# Redesigning a minibinder against a Bacteroidales DUF3786 protein

The target was a DUF3786 domain-containing protein from Bacteroidales.

Target sequence: MNLDEDIKRYLPQYLSAAELGLLKEELAKFTEYGTRDAIYTIALNGANYFLQGDGICKMPYLNFPNTDVHLVDAILMSNTCDMSTENKRLNKCRILYAPIIRYDKYAAMLEKSSIPATRIVNHLEDIKAQKVSQILYLPKGGKMDYEGIVFFDRAISLPLTSEIVESKCADKLFTLSNFGLYLFLLKMSIHFTRIQERINRTTGEDLGVKS

Starting binder sequence: GKVFELELPSFSLELDENGNFKVKVNDPDIDLDKLLLAYFAISIFADKYKKVSSDRKEEMIREFEEIMRALDESDEDDYSEFNRLFEEFLREFR

All structures and binding outcomes described here were computational predictions, and none was measured.

## Design 1: L36V+E87Q

The L36V+E87Q variant was predicted to associate far less readily than the starting binder, the current lead at that point. Binder L36, on helix 1, had nestled among target P60, V69 and L158, while binder E87, on helix 3, had hydrogen-bonded to target T161. The variant could not be placed reliably on the target. Valine may have been too short for that hydrophobic patch, but either change could have been responsible.

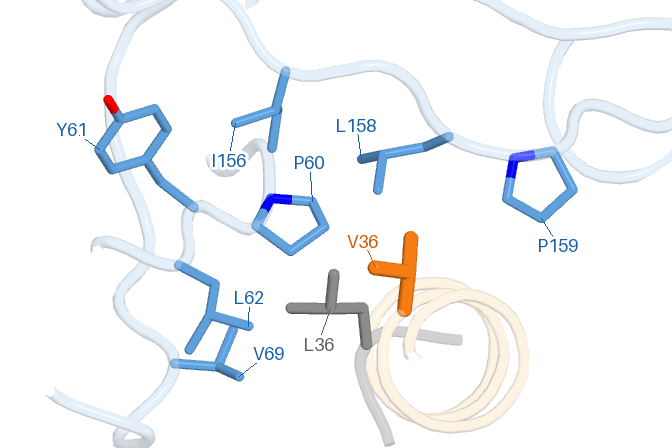
L36V is shown near target P60, V69 and L158, with the old side chain gray, the new one orange and target residues blue. The close-ups each come from a single predicted structure, whose polar contacts are dashed; the discussion ignores those that don't recur across predictions.

## Design 2: L35D

For the L35D variant, modelled binding deteriorated sharply against the current lead. Binder L35, on helix 1, had rested on target V69, whereas aspartate found no lasting partner. Binder Y39 gained a hydrogen bond to the target's V69 backbone, but binder F21 left target L71. A short carboxylate was probably a poor fit beside a valine, particularly with the target's acidic D68 nearby.

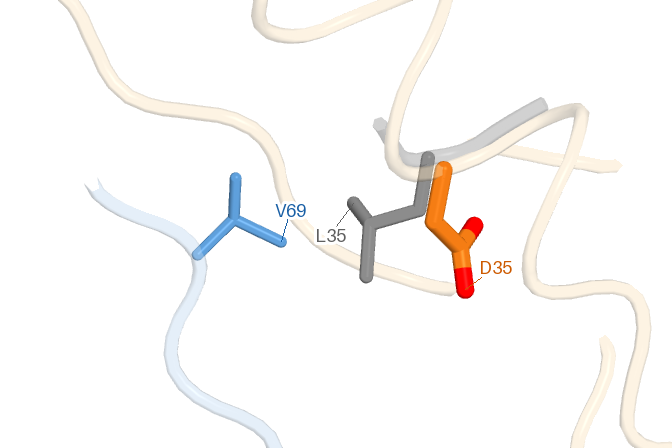
L35D is shown beside target V69.

## Design 3: F21I+L36Y+E87R

Compared with the current lead, the binder carrying F21I+L36Y+E87R showed a large predicted loss of affinity. Binder F21, on strand 3, had touched target L71, so the changes reached that strand as well as both contacting helices. No dependable complex emerged. Tyrosine might have crowded the space between target P60, V69 and L158, although its effect was not isolated.

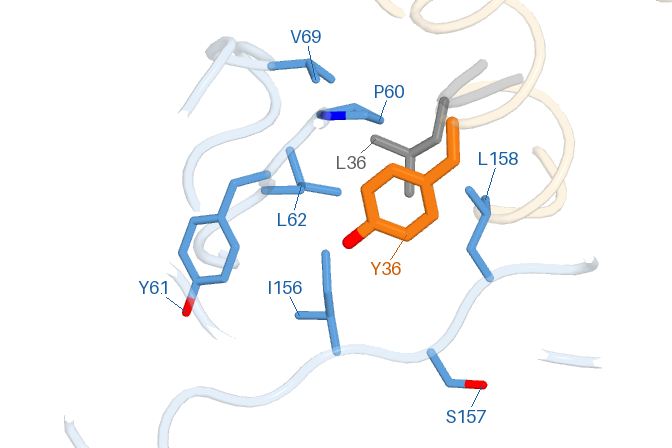
L36Y is shown among target P60, Y61, L62, V69 and L158.

## Design 4: D47T

The D47T variant was predicted to bind much less readily than the current lead. Binder D47, on helix 1, had formed a salt bridge with target K58, despite lying near the like charge of target D171. With threonine, the binding arrangement became uncertain. I inferred that the attraction had outweighed the repulsion, though a β-branched residue could also have disturbed this stretch of helix.

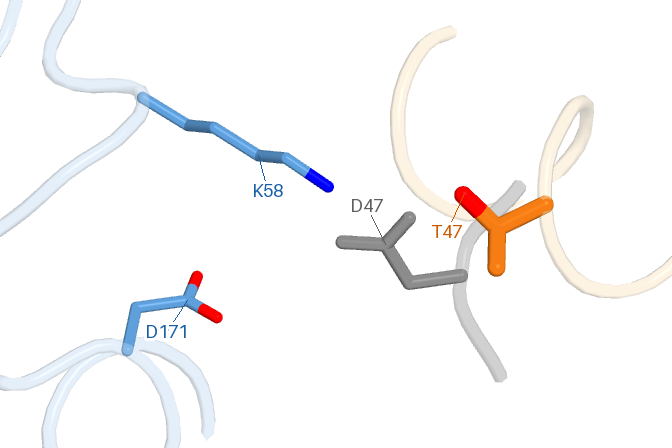
D47T is shown with target K58 and D171.

## Design 5: D33F+L37G+D47N

For the D33F+L37G+D47N variant, computed binding fell far below that of the current lead. On helix 1, binder D33 and D47 had paired with target R94 and K58, and binder L37 had covered target P159 and L160. The variant had no convincing bound position. Removing both charges was a plausible cause, as was replacing a packing leucine with helix-weakening glycine.

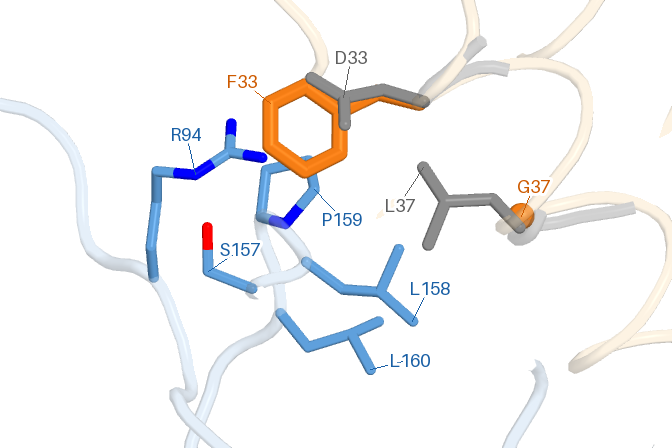
D33F+L37G is shown near target R94, P159 and L160, with the variant laid onto the earlier design's pose.

## Design 6: N83L

Relative to the current lead, the binder carrying N83L showed a gain in predicted affinity, and it took over as lead. Binder N83, on helix 3, had hydrogen-bonded to the backbone of target P159 and touched target T161 and I164. Leucine gave up that bond and settled against P159 and I164. These nonpolar neighbors apparently rewarded hydrophobic burial more than a hydrogen bond that had to compete with water.

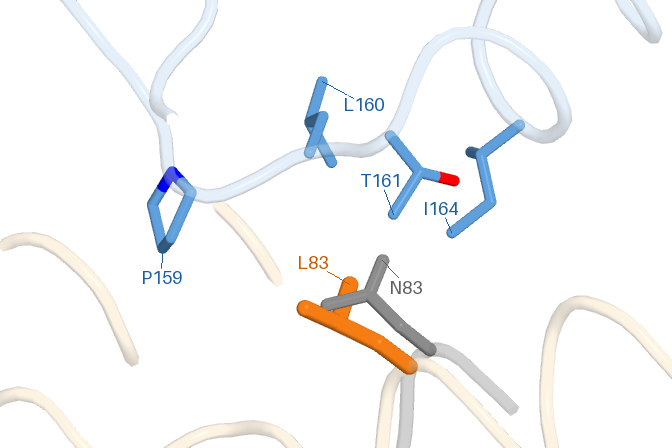
N83L is shown with target P159, L160, T161 and I164.

## Design 7: F21H+E87D

The F21H+E87D variant was expected to associate far less readily than the current lead. Histidine only grazed target L71, where binder F21 had packed. At binder position 87, the shorter aspartate lost target T161 and I164 and touched only E163. Salt bridges from binder D78 to target K92 and binder R91 to target E163 also disappeared. Both altered sites lost contact, so both may have contributed.

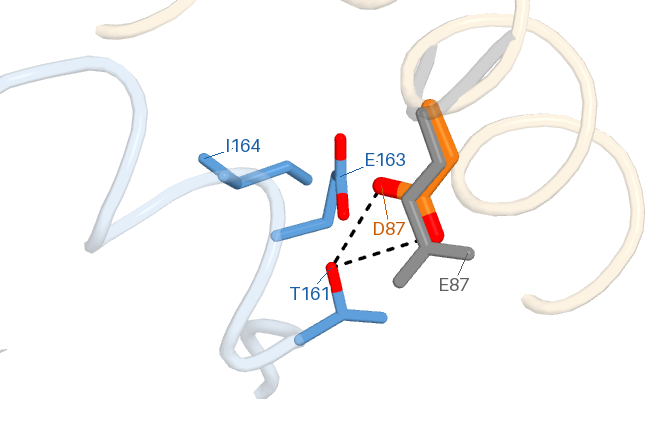
E87D is shown with target T161, E163 and I164.

## Design 8: S43V+I44V

For the S43V+I44V variant, predicted binding improved on the current lead, and both helix 1 changes were carried forward. Binder V43 kept serine's contact with target L71 and also reached target K58, while binder V44 stayed against target K168, as isoleucine had. Extra nonpolar surface against the leucine and the lysine's aliphatic stem seemed a reasonable explanation, but neither valine was tested alone.

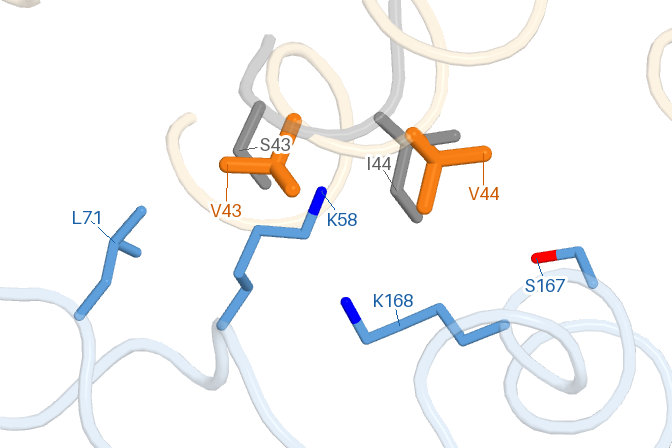
S43V+I44V is shown with target K58, L71, S167 and K168.

## Design 9: L32P

Compared with the current lead, the binder carrying L32P showed essentially no change in computed affinity, and the change was not kept. Binder L32 had touched target L62 and F64, whereas proline retained only F64. The L62 contact therefore looked dispensable, and proline was probably tolerated because it sat early in helix 1, where its ring tends to disrupt less.

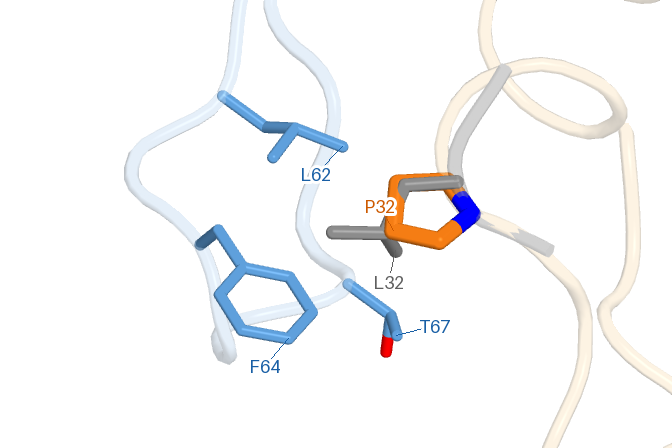
L32P is shown near target L62, F64 and T67.

## Design 10: L35K+I42M+K48Y

The L35K+I42M+K48Y variant was predicted to associate more readily than the current lead, and all three helix 1 changes were retained. Binder K35 preserved the packing against target V69 and added a hydrogen bond to the target's T67 backbone, a pairing suited to lysine's nonpolar stem and polar tip. Binder Y48 lay against target S167, which K48 had only brushed, while binder position 42 still had no consistent target contact. Elsewhere, binder L32 picked up target T67 and binder L83 lost target P159. The gain could not be assigned to one change.

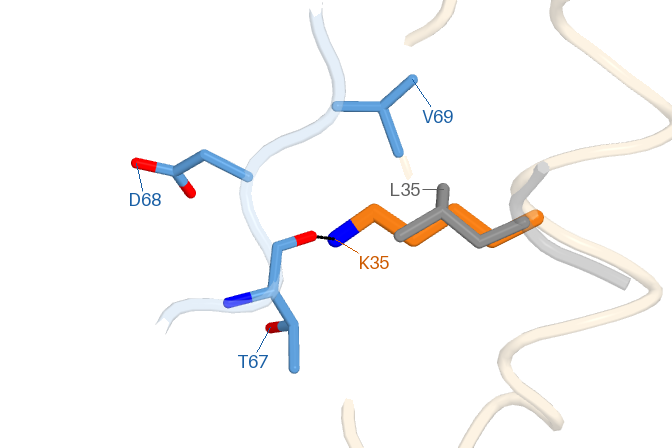
L35K is shown beside target T67, D68 and V69.

## Design 11: K35L+L83F+L90V

For the K35L+L83F+L90V variant, modelled binding deteriorated relative to the current lead. Restoring binder L35 removed the hydrogen bond to target T67, and binder V90, on helix 3, kept target S167 but lost I164. Binder F83 spread beyond target I164 onto P159 and L160, while binder L37 lost L160, hinting at competition for space. A new hydrogen bond from binder Y48 to the target's S167 backbone evidently did not compensate.

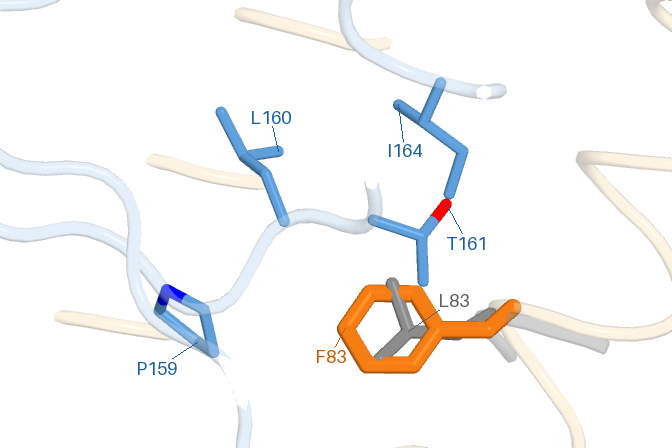
L83F is shown with target P159, L160, T161 and I164.

## Design 12: L32F

Against the current lead, the binder carrying L32F showed about the same predicted affinity, so leucine stayed. Phenylalanine met the same target residues, L62, F64 and T67, while elsewhere binder D78 lost its salt bridge to target K92. The larger ring found no new partner, suggesting that extra bulk offered little here.

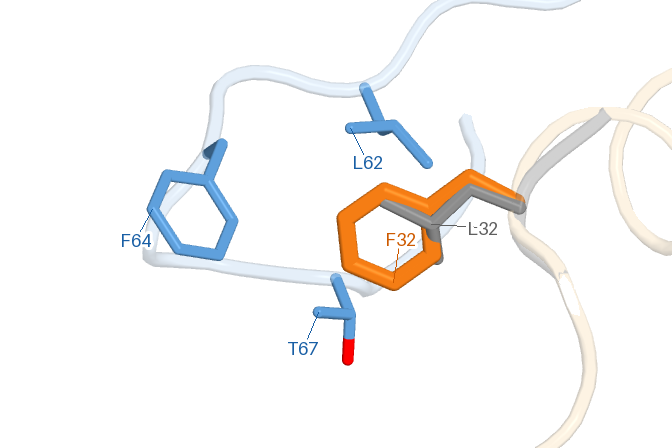
L32F is shown near target L62, F64 and T67.

## Design 13: D33W+F40V+D77E

The D33W+F40V+D77E variant was predicted to associate far less readily than the current lead. Binder F40, on helix 1, had been surrounded by target M59, P60, L160, I164 and K168. Binder D33 had paired with target R94, and binder loop residue D77 had made a backbone hydrogen bond to target K92. No trustworthy complex was obtained. Valine probably could not fill the ring's space, but the other changes, including the lost charge, could also have mattered.

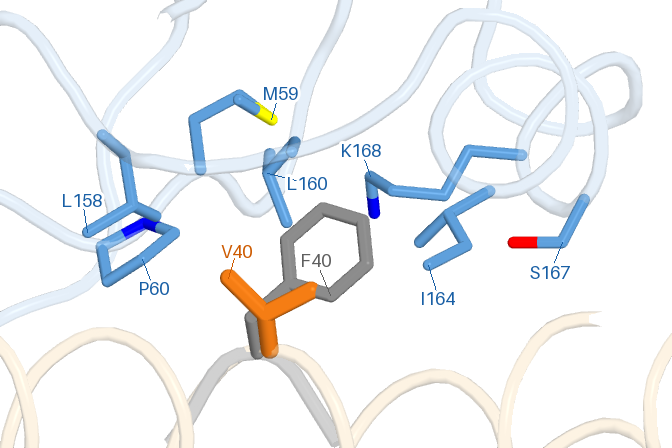
F40V is shown among target M59, P60, L160, I164 and K168, with the variant laid onto the earlier design's pose.

## Design 14: K35N+K51V+E87T

For the K35N+K51V+E87T variant, expected binding dropped steeply from that of the current lead. Binder K35 and E87 had hydrogen-bonded to target T67 and T161, respectively, while binder K51, on helix 1, had scarcely reached target A170. The shorter replacements may have been unable to span those hydrogen bonds, but the variant's placement was too uncertain to tell.

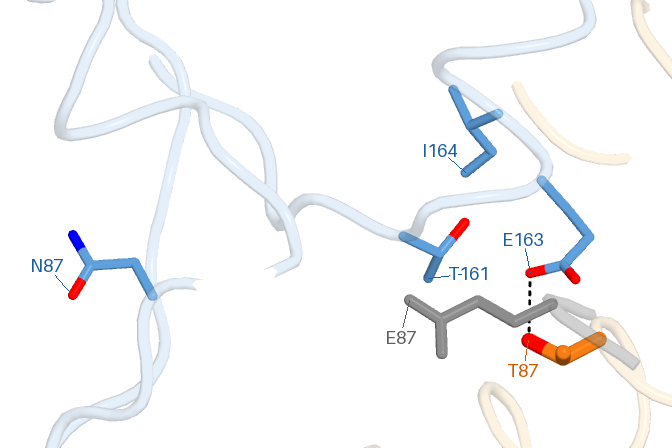
Binder E87T is shown with target N87, T161, E163 and I164.

## Design 15: L32P+D33E+L90V

Compared with the current lead, the binder carrying L32P+D33E+L90V showed little difference in modelled affinity and was not adopted. Binder E33 preserved aspartate's salt bridge to target R94 and its contact with target P159, suggesting that charge mattered more than length. Binder P32 retained only target F64, and binder V90 only target S167. Binder K35 gained a hydrogen bond to target T67, which may have offset some lost packing.

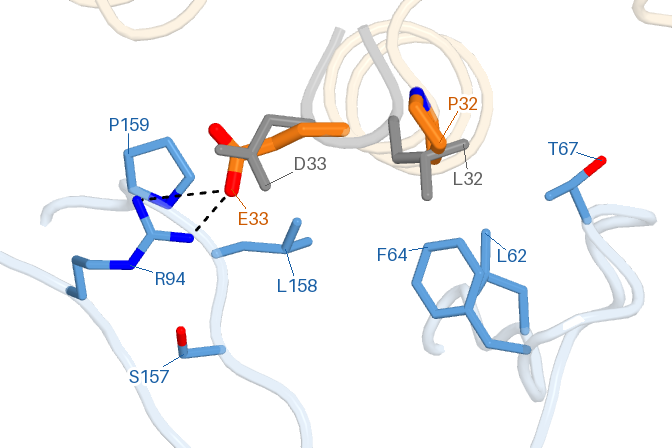
L32P+D33E is shown with target L62, F64, T67, R94 and P159.

## Design 16: F86W

The F86W variant was predicted to bind less readily than the current lead. Both rings, projecting from binder helix 3, lay against target I164. On helix 1, binder L37 gained target P159 while binder L32 lost target F64. The bulkier indole may have shifted the binder, but these contacts did not clearly explain the decline.

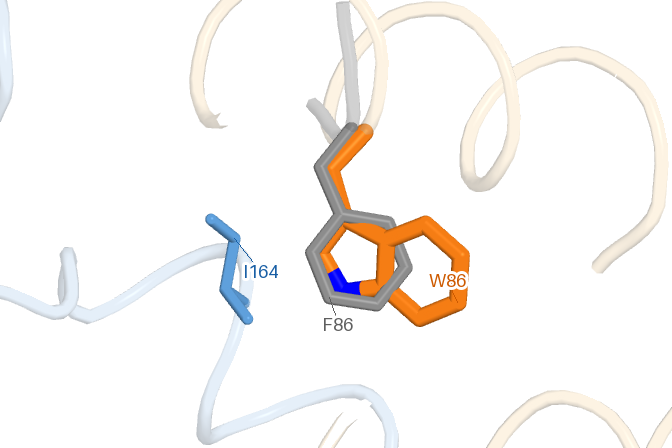
F86W is shown beside target I164.

## Design 17: L90V

For the L90V variant, predicted binding persisted roughly unchanged, and the current lead stood. Shortening binder L90 removed its contact with target I164 but preserved that with S167. Binder L83, F86 and E87 probably covered I164 well enough. This also suggested that the decline in design 11 involved K35L, L83F or their combination with other changes, rather than L90V alone.

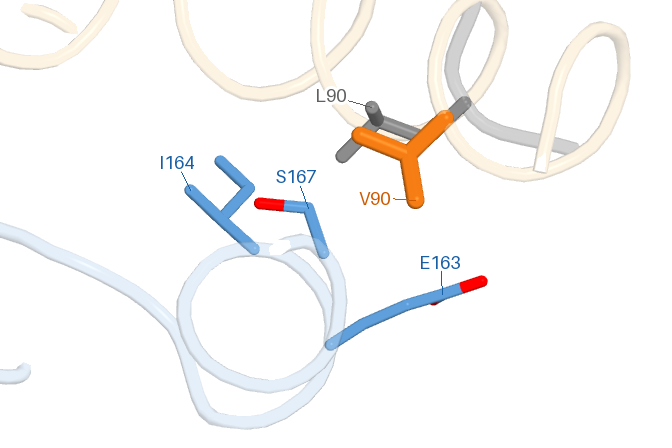
L90V is shown with target E163, I164 and S167.

## The final binder and what the target favored

The best design carried L35K+I42M+S43V+I44V+K48Y+N83L. It was predicted to bind far better than the starting binder, with a confidently modelled interface.

Final binder sequence: GKVFELELPSFSLELDENGNFKVKVNDPDIDLDKKLLAYFAMVVFADYYKKVSSDRKEEMIREFEEIMRALDESDEDDYSEFLRLFEEFLREFR

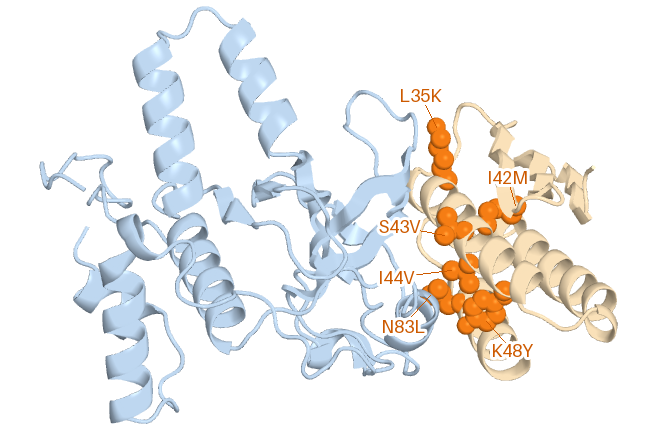
The whole final complex is shown with the target pale blue, the binder pale orange and side chains that differ from the start as orange spheres.

The predictions favored a closely fitted hydrophobic center, with binder L36, L37 and F40 over the target surface around P60, L158 and L160, and binder L83 and F86 against target I164. Leucine at binder position 83 was the only improvement isolated on its own. Binder V43 and V44 arrived together, as did K35, M42 and Y48, supporting added packing and a long hydrogen-bond donor near target T67 without establishing each residue's share.

Around that center, the favored binder kept F21 against target L71, an acid at position 33 facing target R94, and a glutamate at 87 reaching target T161. Binder D78 paired with target K92, and binder R91 and R94 with target E163. Every design replacing binder E87 fared far worse, although each carried other changes too. Binder D47 mattered in the starting design, but its salt bridge was not among the final contacts.

Binder positions 32 and 90 tolerated the substitutions tried. The predictions argued against aspartate at binder position 35, threonine at 47 and tryptophan at 86, and, less directly, against resizing binder L36 or cutting back L37 or F40.